User: The target is the Serratia type II secretion system pilot lipoprotein GspS: MKKLILLSFVSCNILLTGCATSTQSNTDPTLNGQHQQQLAALIAGSEYLKENCQRSDIPAMSVLTKTAISEAKKKQWPVDETLSDTLPTEARNIINRLNQDPTPVAQKCAYFNQSLATFIEASRRQ

The starting design is a nanobody, numbered sequentially along its chain: QVQLVESGGGLVQAGGSLRLSCGASGTNFLLLPMGWYRQASGKQRELVASIISYDRTNYADSVKGRFTISRDNAKNTVYLQMNSLKPEDTAVYYCKAEIWYDFGFGDYWGQGTQVTVSS

Here is the predicted structure of the unmutated complex.
Amino acid sequence: MKKLILLSFVSCNILLTGCATSTQSNTDPTLNGQHQQQLAALIAGSEYLKENCQRSDIPAMSVLTKTAISEAKKKQWPVDETLSDTLPTEARNIINRLNQDPTPVAQKCAYFNQSLATFIEASRRQ
Amino acid sequence: QVQLVESGGGLVQAGGSLRLSCGASGTNFLLLPMGWYRQASGKQRELVASIISYDRTNYADSVKGRFTISRDNAKNTVYLQMNSLKPEDTAVYYCKAEIWYDFGFGDYWGQGTQVTVSS
Repeated sequence: MKKLILLSFVSCNILLTGCATSTQSNTDPTLNGQHQQQLAALIAGSEYLKENCQRSDIPAMSVLTKTAISEAKKKQWPVDETLSDTLPTEARNIINRLNQDPTPVAQKCAYFNQSLATFIEASRRQ
Repeated sequence: QVQLVESGGGLVQAGGSLRLSCGASGTNFLLLPMGWYRQASGKQRELVASIISYDRTNYADSVKGRFTISRDNAKNTVYLQMNSLKPEDTAVYYCKAEIWYDFGFGDYWGQGTQVTVSS
């Protein structure tokens, strides 16, 4: 936990120039698709916790989606008007794959409880 | 502690194949962006292949059709299957995980495994 806490306090990734004040717009279509999948993964893992790991404190999908978009804006990722519609759909696809993934449920729960703690806290403040 | 350990490197003749593995301890790789990078002597580290979630993959143009990235979450392992190897593929290959689930986006890197392709 201590090392994850240290990782969680870095709001800016130097390898990723998203924290820089750069005015350079990233218009690479494959990068935008990667960002959508990363955001959808936050939503999917949080919903998995709610559905499978007794985390009834986790907000509804719509709140998780708004939170993911808010975090993308903080990182200066491109956010277009379709994202609020496409993210829940992509997240549901990932949830279906998670449910088919043979990793034990207890292991998935432990992993997402650890890895999504900061995102979930942000979602509860929405 | 998150640790990434690469294996499967070595010396191989041109046209041959290798499979690299990246195992993790300290965390699971479920849904994390994972990638393979390589660094030839005197050059900058470059992306070779990446995988996001389950099926979203990306490849450098120089390796498309020859290399395949995959993941096995139950084994907490990411693979790079390298076929039709060329001397130009000679490099140290590194596994990378993007840890962004706590919004402090950080990278973990393995120590690397040498791949040498002889002509």

How does it sit?

Reply: It lies across a mostly helical surface. In CDR1, Leu30 and Leu31 cover a hydrophobic patch that includes the target's Ala41, Leu98, Tyr111 and Phe112. CDR2 meets the target's Gln37, Arg97 and Asp101, while CDR3 aromatics reach its Leu42, Lys75 and Trp77. All structures and binding effects here are computed estimates, untested by experiment.

User: Each step alters the template, the best design so far. What does p.Ser50Gln do?

Reply: It is expected to reduce affinity. Ser50 in CDR2 only grazes the target's Gln34. Glutamine may be too long here, but the variant cannot be placed reliably, so the cause is uncertain.

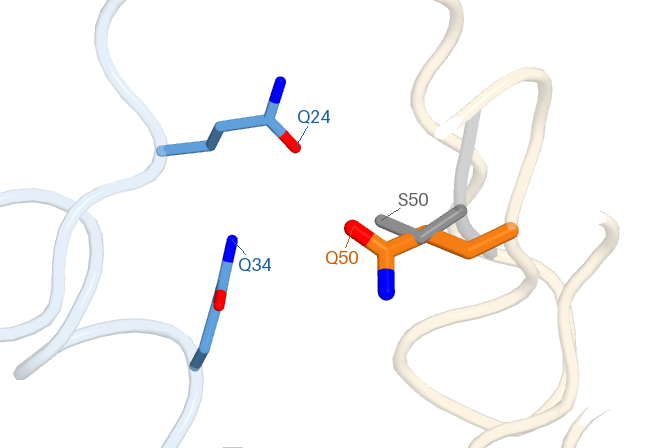
p.Ser50Gln near the target's Gln24 and Gln34, with the old side chain gray, the new one orange and target residues blue. Dashes in these pictures mark polar contacts in a single prediction; the text follows the consensus of the predictions, so the two can differ.

User: What about p.Leu32Trp in CDR1?

Reply: This change is expected to enhance affinity greatly, and it enters the template. Leucine only brushes the target's Tyr111, whereas tryptophan rests against its Ala41, Leu42 and Leu116. The pose shifts, trading some neighboring contacts. The broad ring probably fills hydrophobic space that leucine leaves empty.

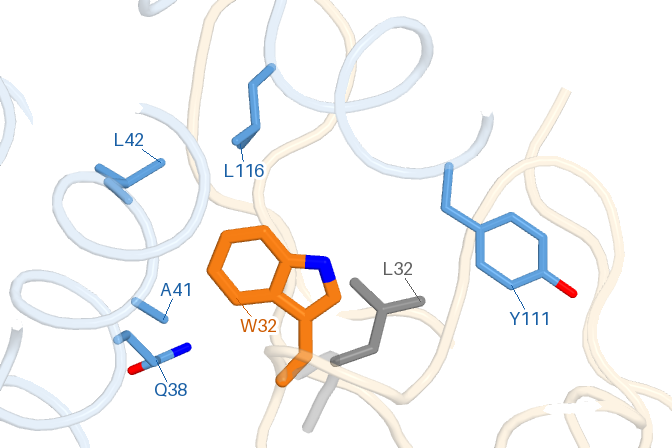
p.Leu32Trp with the target's Gln38, Ala41, Leu42, Tyr111 and Leu116.

User: And p.Asp55Gly in CDR2?

Reply: Affinity is expected to fall. Aspartate forms a salt bridge with the target's Arg97, while glycine makes no lasting contact, and the binder's Ser53 also leaves the target's Gln37. The charge pair seems to help secure this loop, so Asp55 stays.

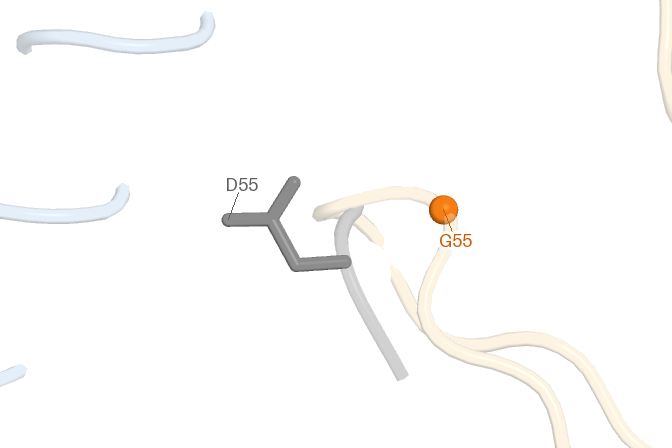
p.Asp55Gly, with the old binder laid onto the new pose.

User: How does p.Gly26Lys fare?

Reply: Predicted affinity is essentially unchanged. Either residue at this CDR1 position only skims the target's Gln114, so the added charge apparently finds no partner. The template keeps glycine.

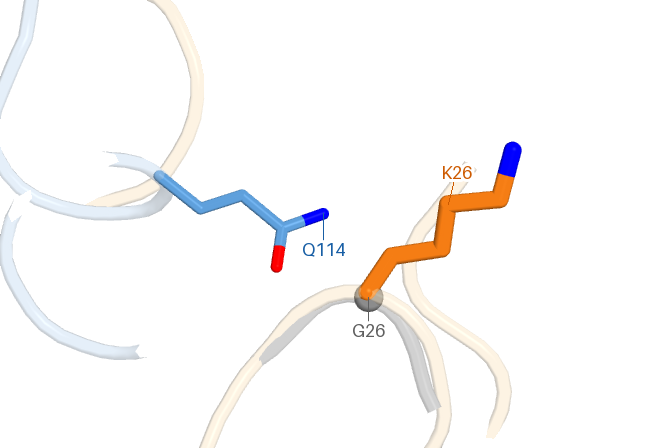
p.Gly26Lys near the target's Gln114, with the old binder laid onto the new pose.

User: What happens with p.Asp102Leu in CDR3?

Reply: A large reduction in affinity is expected. The Asp102 backbone hydrogen-bonds to the target's Thr118, but leucine lies against its Glu71, Lys75 and Trp77 instead. The pose shifts, and the binder's Trp32 loses the target's Ala41 and Leu42. The new contacts seem to cost a better arrangement, and aspartate stays.

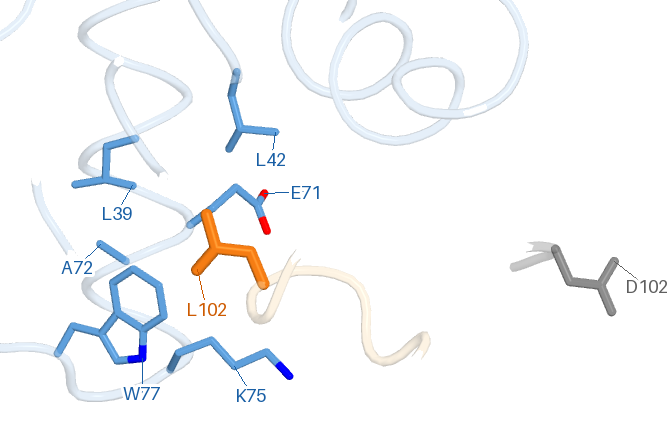
p.Asp102Leu near the target's Glu71, Lys75 and Trp77, with the old binder laid onto the new pose.

User: And p.Phe105Asp, in the same loop?

Reply: It is expected to reduce affinity sharply. Phenylalanine nestles among the target's Gln38, Leu39, Leu42 and Trp77, with a backbone hydrogen bond to Lys75. Aspartate keeps only a glancing contact with that lysine, and the pose moves. A small, charged group is probably a poor substitute on this largely nonpolar surface, so Phe105 remains.

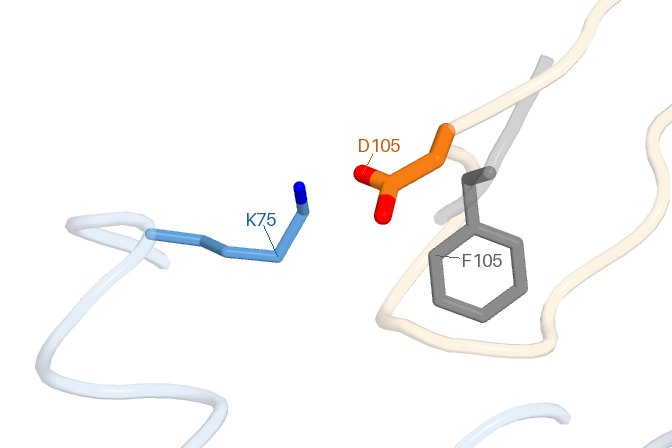
p.Phe105Asp beside the target's Lys75, with the old binder laid onto the new pose.

User: What does p.Ile52Leu do in CDR2?

Reply: Affinity is expected to stay about the same. Isoleucine touches the target's Gln34 and Gln37, leucine only Gln37. The binder's Leu30 and Tyr54 rearrange their contacts, perhaps compensating. The template retains isoleucine.

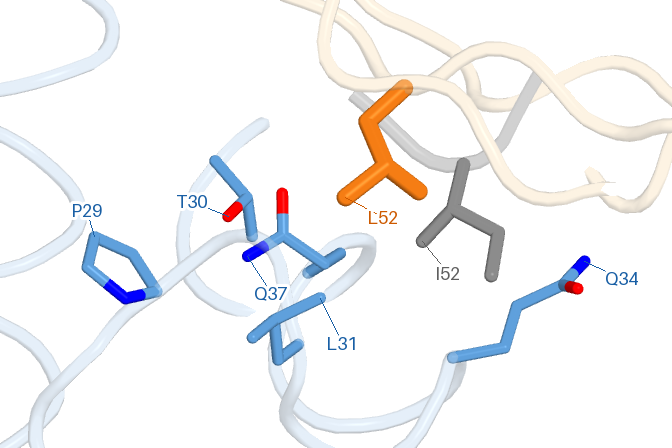
p.Ile52Leu with nearby target residues, including Gln34 and Gln37.

User: How about p.Pro33Ala in CDR1?

Reply: The prediction is reduced affinity. Proline lies against the target's Gln34 and Gln38, while alanine keeps only Gln34 and the pose shifts. The ring may supply both contact surface and loop stiffness, and it is retained.

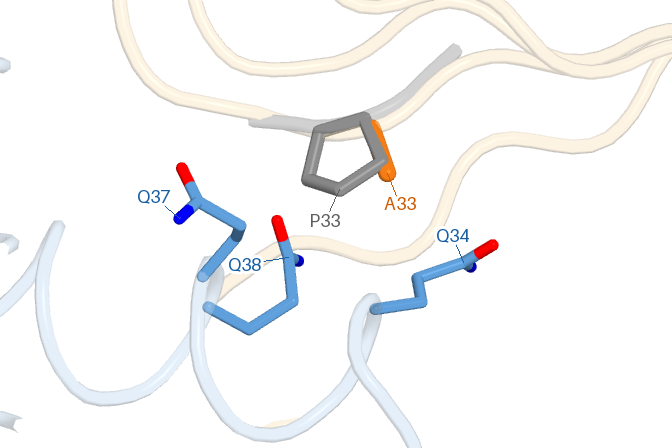
p.Pro33Ala with the target's Gln34, Gln37 and Gln38.

User: What of p.Phe105Thr?

Reply: Expected affinity drops steeply. Threonine merely brushes the target's Gln38 and Lys75, giving up the ring's contacts with Leu39, Leu42 and Trp77. Since threonine is neutral, the loss of a large hydrophobic side chain could explain both results at this position. Phenylalanine stays.

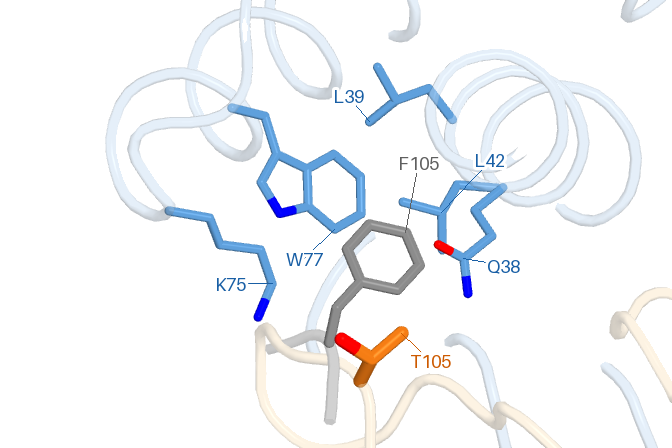
p.Phe105Thr with the target's Gln38, Leu39, Leu42, Lys75 and Trp77.

User: And p.Pro33Ser?

Reply: This is expected to reduce affinity. Serine holds neither of proline's partners, the target's Gln34 and Gln38. Its hydroxyl apparently does not make up for the missing ring, and the template keeps proline.

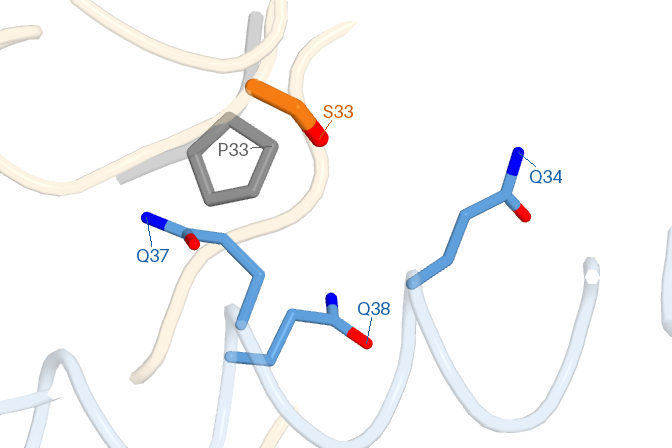
p.Pro33Ser with the target's Gln34, Gln37 and Gln38.

User: What does p.Ser53Asn bring to CDR2?

Reply: No appreciable effect on affinity is expected. Both residues lean on the target's Gln37, suggesting that either small polar side chain fits. Serine stays.

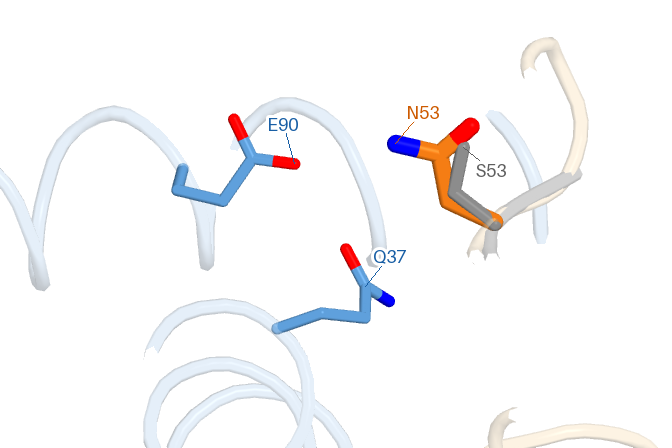
p.Ser53Asn with the target's Gln37 and Glu90.

User: How does p.Glu98Ser in CDR3 turn out?

Reply: It is expected to enhance affinity, and it joins the template. Serine preserves glutamate's hydrogen bond to the target's Gln34 and the backbone bond to Gln38. The binder's Pro33 gains the target's Gln37, while its Tyr54 loses the target's Leu98. Making the same bonds without confining a long, charged side chain may be the advantage.

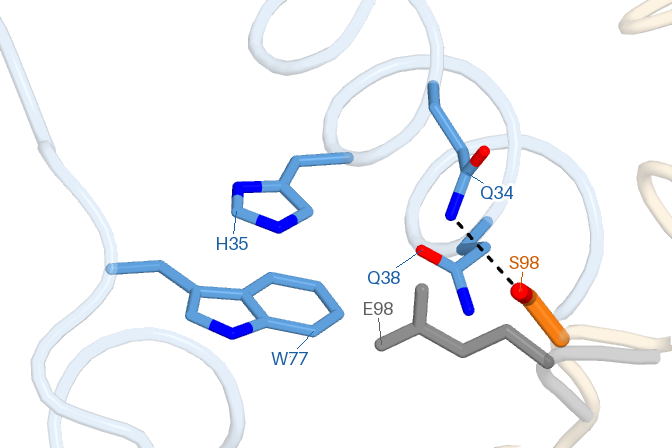
p.Glu98Ser with the target's Gln34, His35, Gln38 and Trp77.

User: And p.Tyr54Phe in CDR2?

Reply: It leaves predicted affinity about level. Both rings lie against the target's Arg97, and phenylalanine also reaches its Leu98. The hydroxyl appears dispensable in this template, though tyrosine is kept.

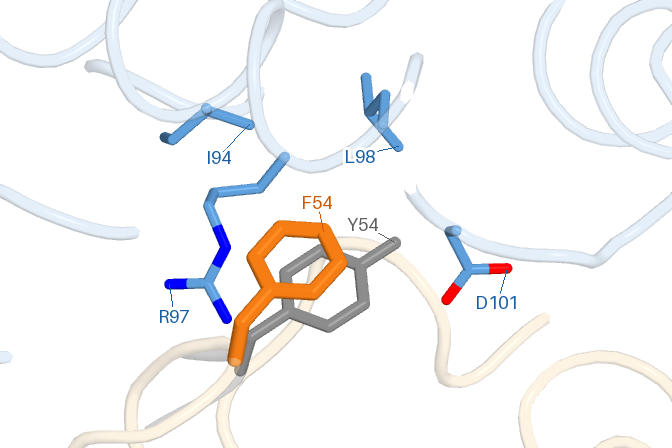
p.Tyr54Phe with the target's Ile94, Arg97, Leu98 and Asp101.

User: What about p.Leu31Ile in CDR1?

Reply: Enhanced affinity is expected, so the template takes isoleucine. It keeps the target's Ala41, Leu98 and Phe112 and exchanges Gly45 for Ile94. The binder's Thr27, Asn28 backbone and Trp32 gain hydrogen bonds to the target's Tyr111, although Trp32 loses the target's Leu116 and CDR3 gives up some bonds. Branching nearer the backbone may seat CDR1 better.

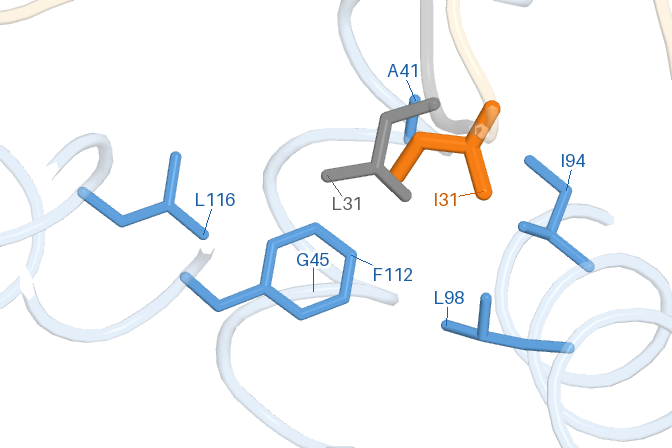
p.Leu31Ile with the target's Ala41, Gly45, Ile94, Leu98, Phe112 and Leu116.

User: What follows from p.Met34Ser, also in CDR1?

Reply: This is expected to enhance affinity and is carried forward. Neither residue makes a persistent target contact. Elsewhere, the binder's Leu30 gains the target's Lys108, and its Trp100 hydrogen-bonds to the backbone of the target's Ser115. The effect is presumably indirect, as local contacts do not explain it.

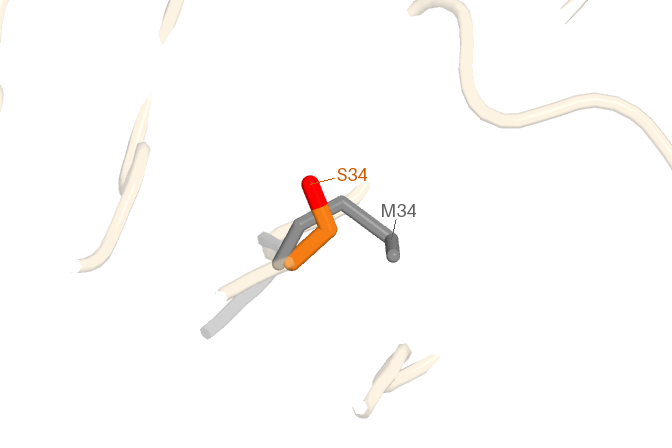
p.Met34Ser, with no target residue close enough to be drawn.

User: And p.Ser98Arg?

Reply: Affinity is expected to be greatly reduced. Serine bonds to the target's Gln34 and, through its backbone, Gln38, whereas the arginine variant has no dependable placement. Its length and positive charge may suit this spot poorly, though that is tentative. Serine remains.

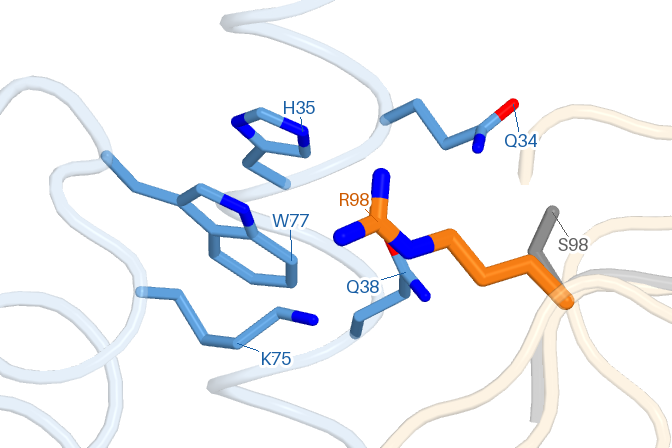
p.Ser98Arg laid onto the earlier design's pose, near the target's Gln34, His35, Gln38, Lys75 and Trp77.

User: What does p.Ser53Trp do?

Reply: It is expected to reduce affinity substantially. Serine sits against the target's Gln37, but with tryptophan the binding pose is unresolved. Since asparagine is tolerated, excess bulk is a plausible, unproven cause. The template keeps serine.

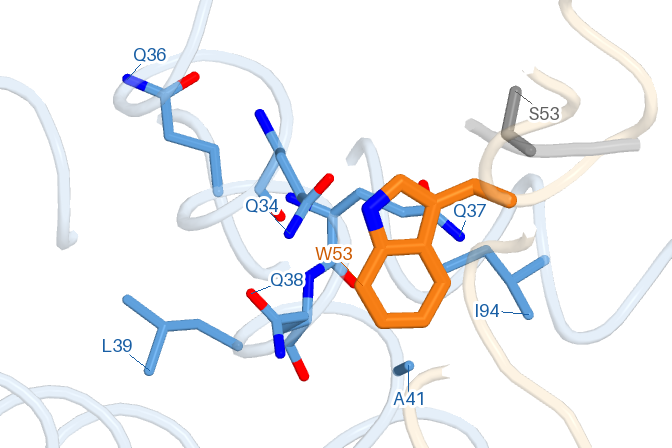
p.Ser53Trp laid onto the earlier design's pose, near target residues including Gln34, Gln37, Gln38 and Ile94.

User: Which design comes out best overall?

Reply: The one carrying p.Leu31Ile + p.Leu32Trp + p.Met34Ser + p.Glu98Ser. Its interface is modeled with confidence, and it is expected to have much higher affinity than the start.

Its sequence is: QVQLVESGGGLVQAGGSLRLSCGASGTNFLIWPSGWYRQASGKQRELVASIISYDRTNYADSVKGRFTISRDNAKNTVYLQMNSLKPEDTAVYYCKASIWYDFGFGDYWGQGTQVTVSS

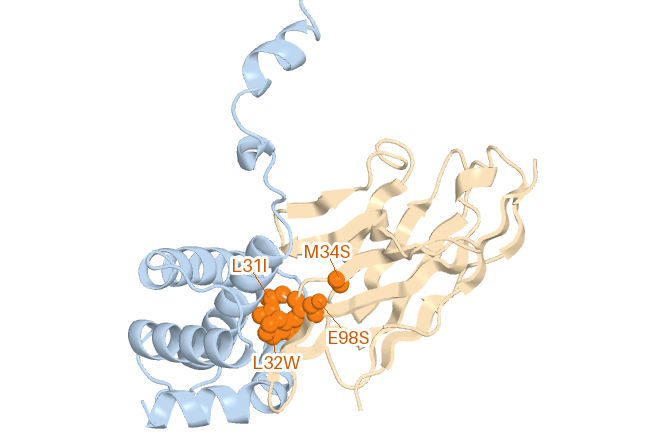
The whole final complex, with the target pale blue, the binder pale orange and side chains that differ from the start as orange spheres.

User: What does this target want from a binder?

Reply: The predictions favor hydrophobic anchors with compact polar residues around them. In CDR1, that means a large aromatic at 32 against the target's Ala41 and Leu42, isoleucine at 31 against its Ile94, Leu98 and Phe112, and proline at 33 beside its glutamines. Serine is favored over methionine at 34, apparently indirectly.

In CDR3, they favor phenylalanine at 105 against the target's Leu39, Leu42 and Trp77, serine at 98 bonding to its Gln34, and aspartate at 102, whose backbone meets its Ser115 and Thr118. In CDR2, they favor aspartate at 55 opposite the target's Arg97 and small polar residues at 50 and 53. Binder positions 26, 52 and 54 tolerate the alternatives tried.

The predictions argue against shrinking the binder's Phe105, replacing its Pro33, removing the salt bridge at 55, placing leucine at 102, or putting long or bulky side chains at 50, 53 and 98.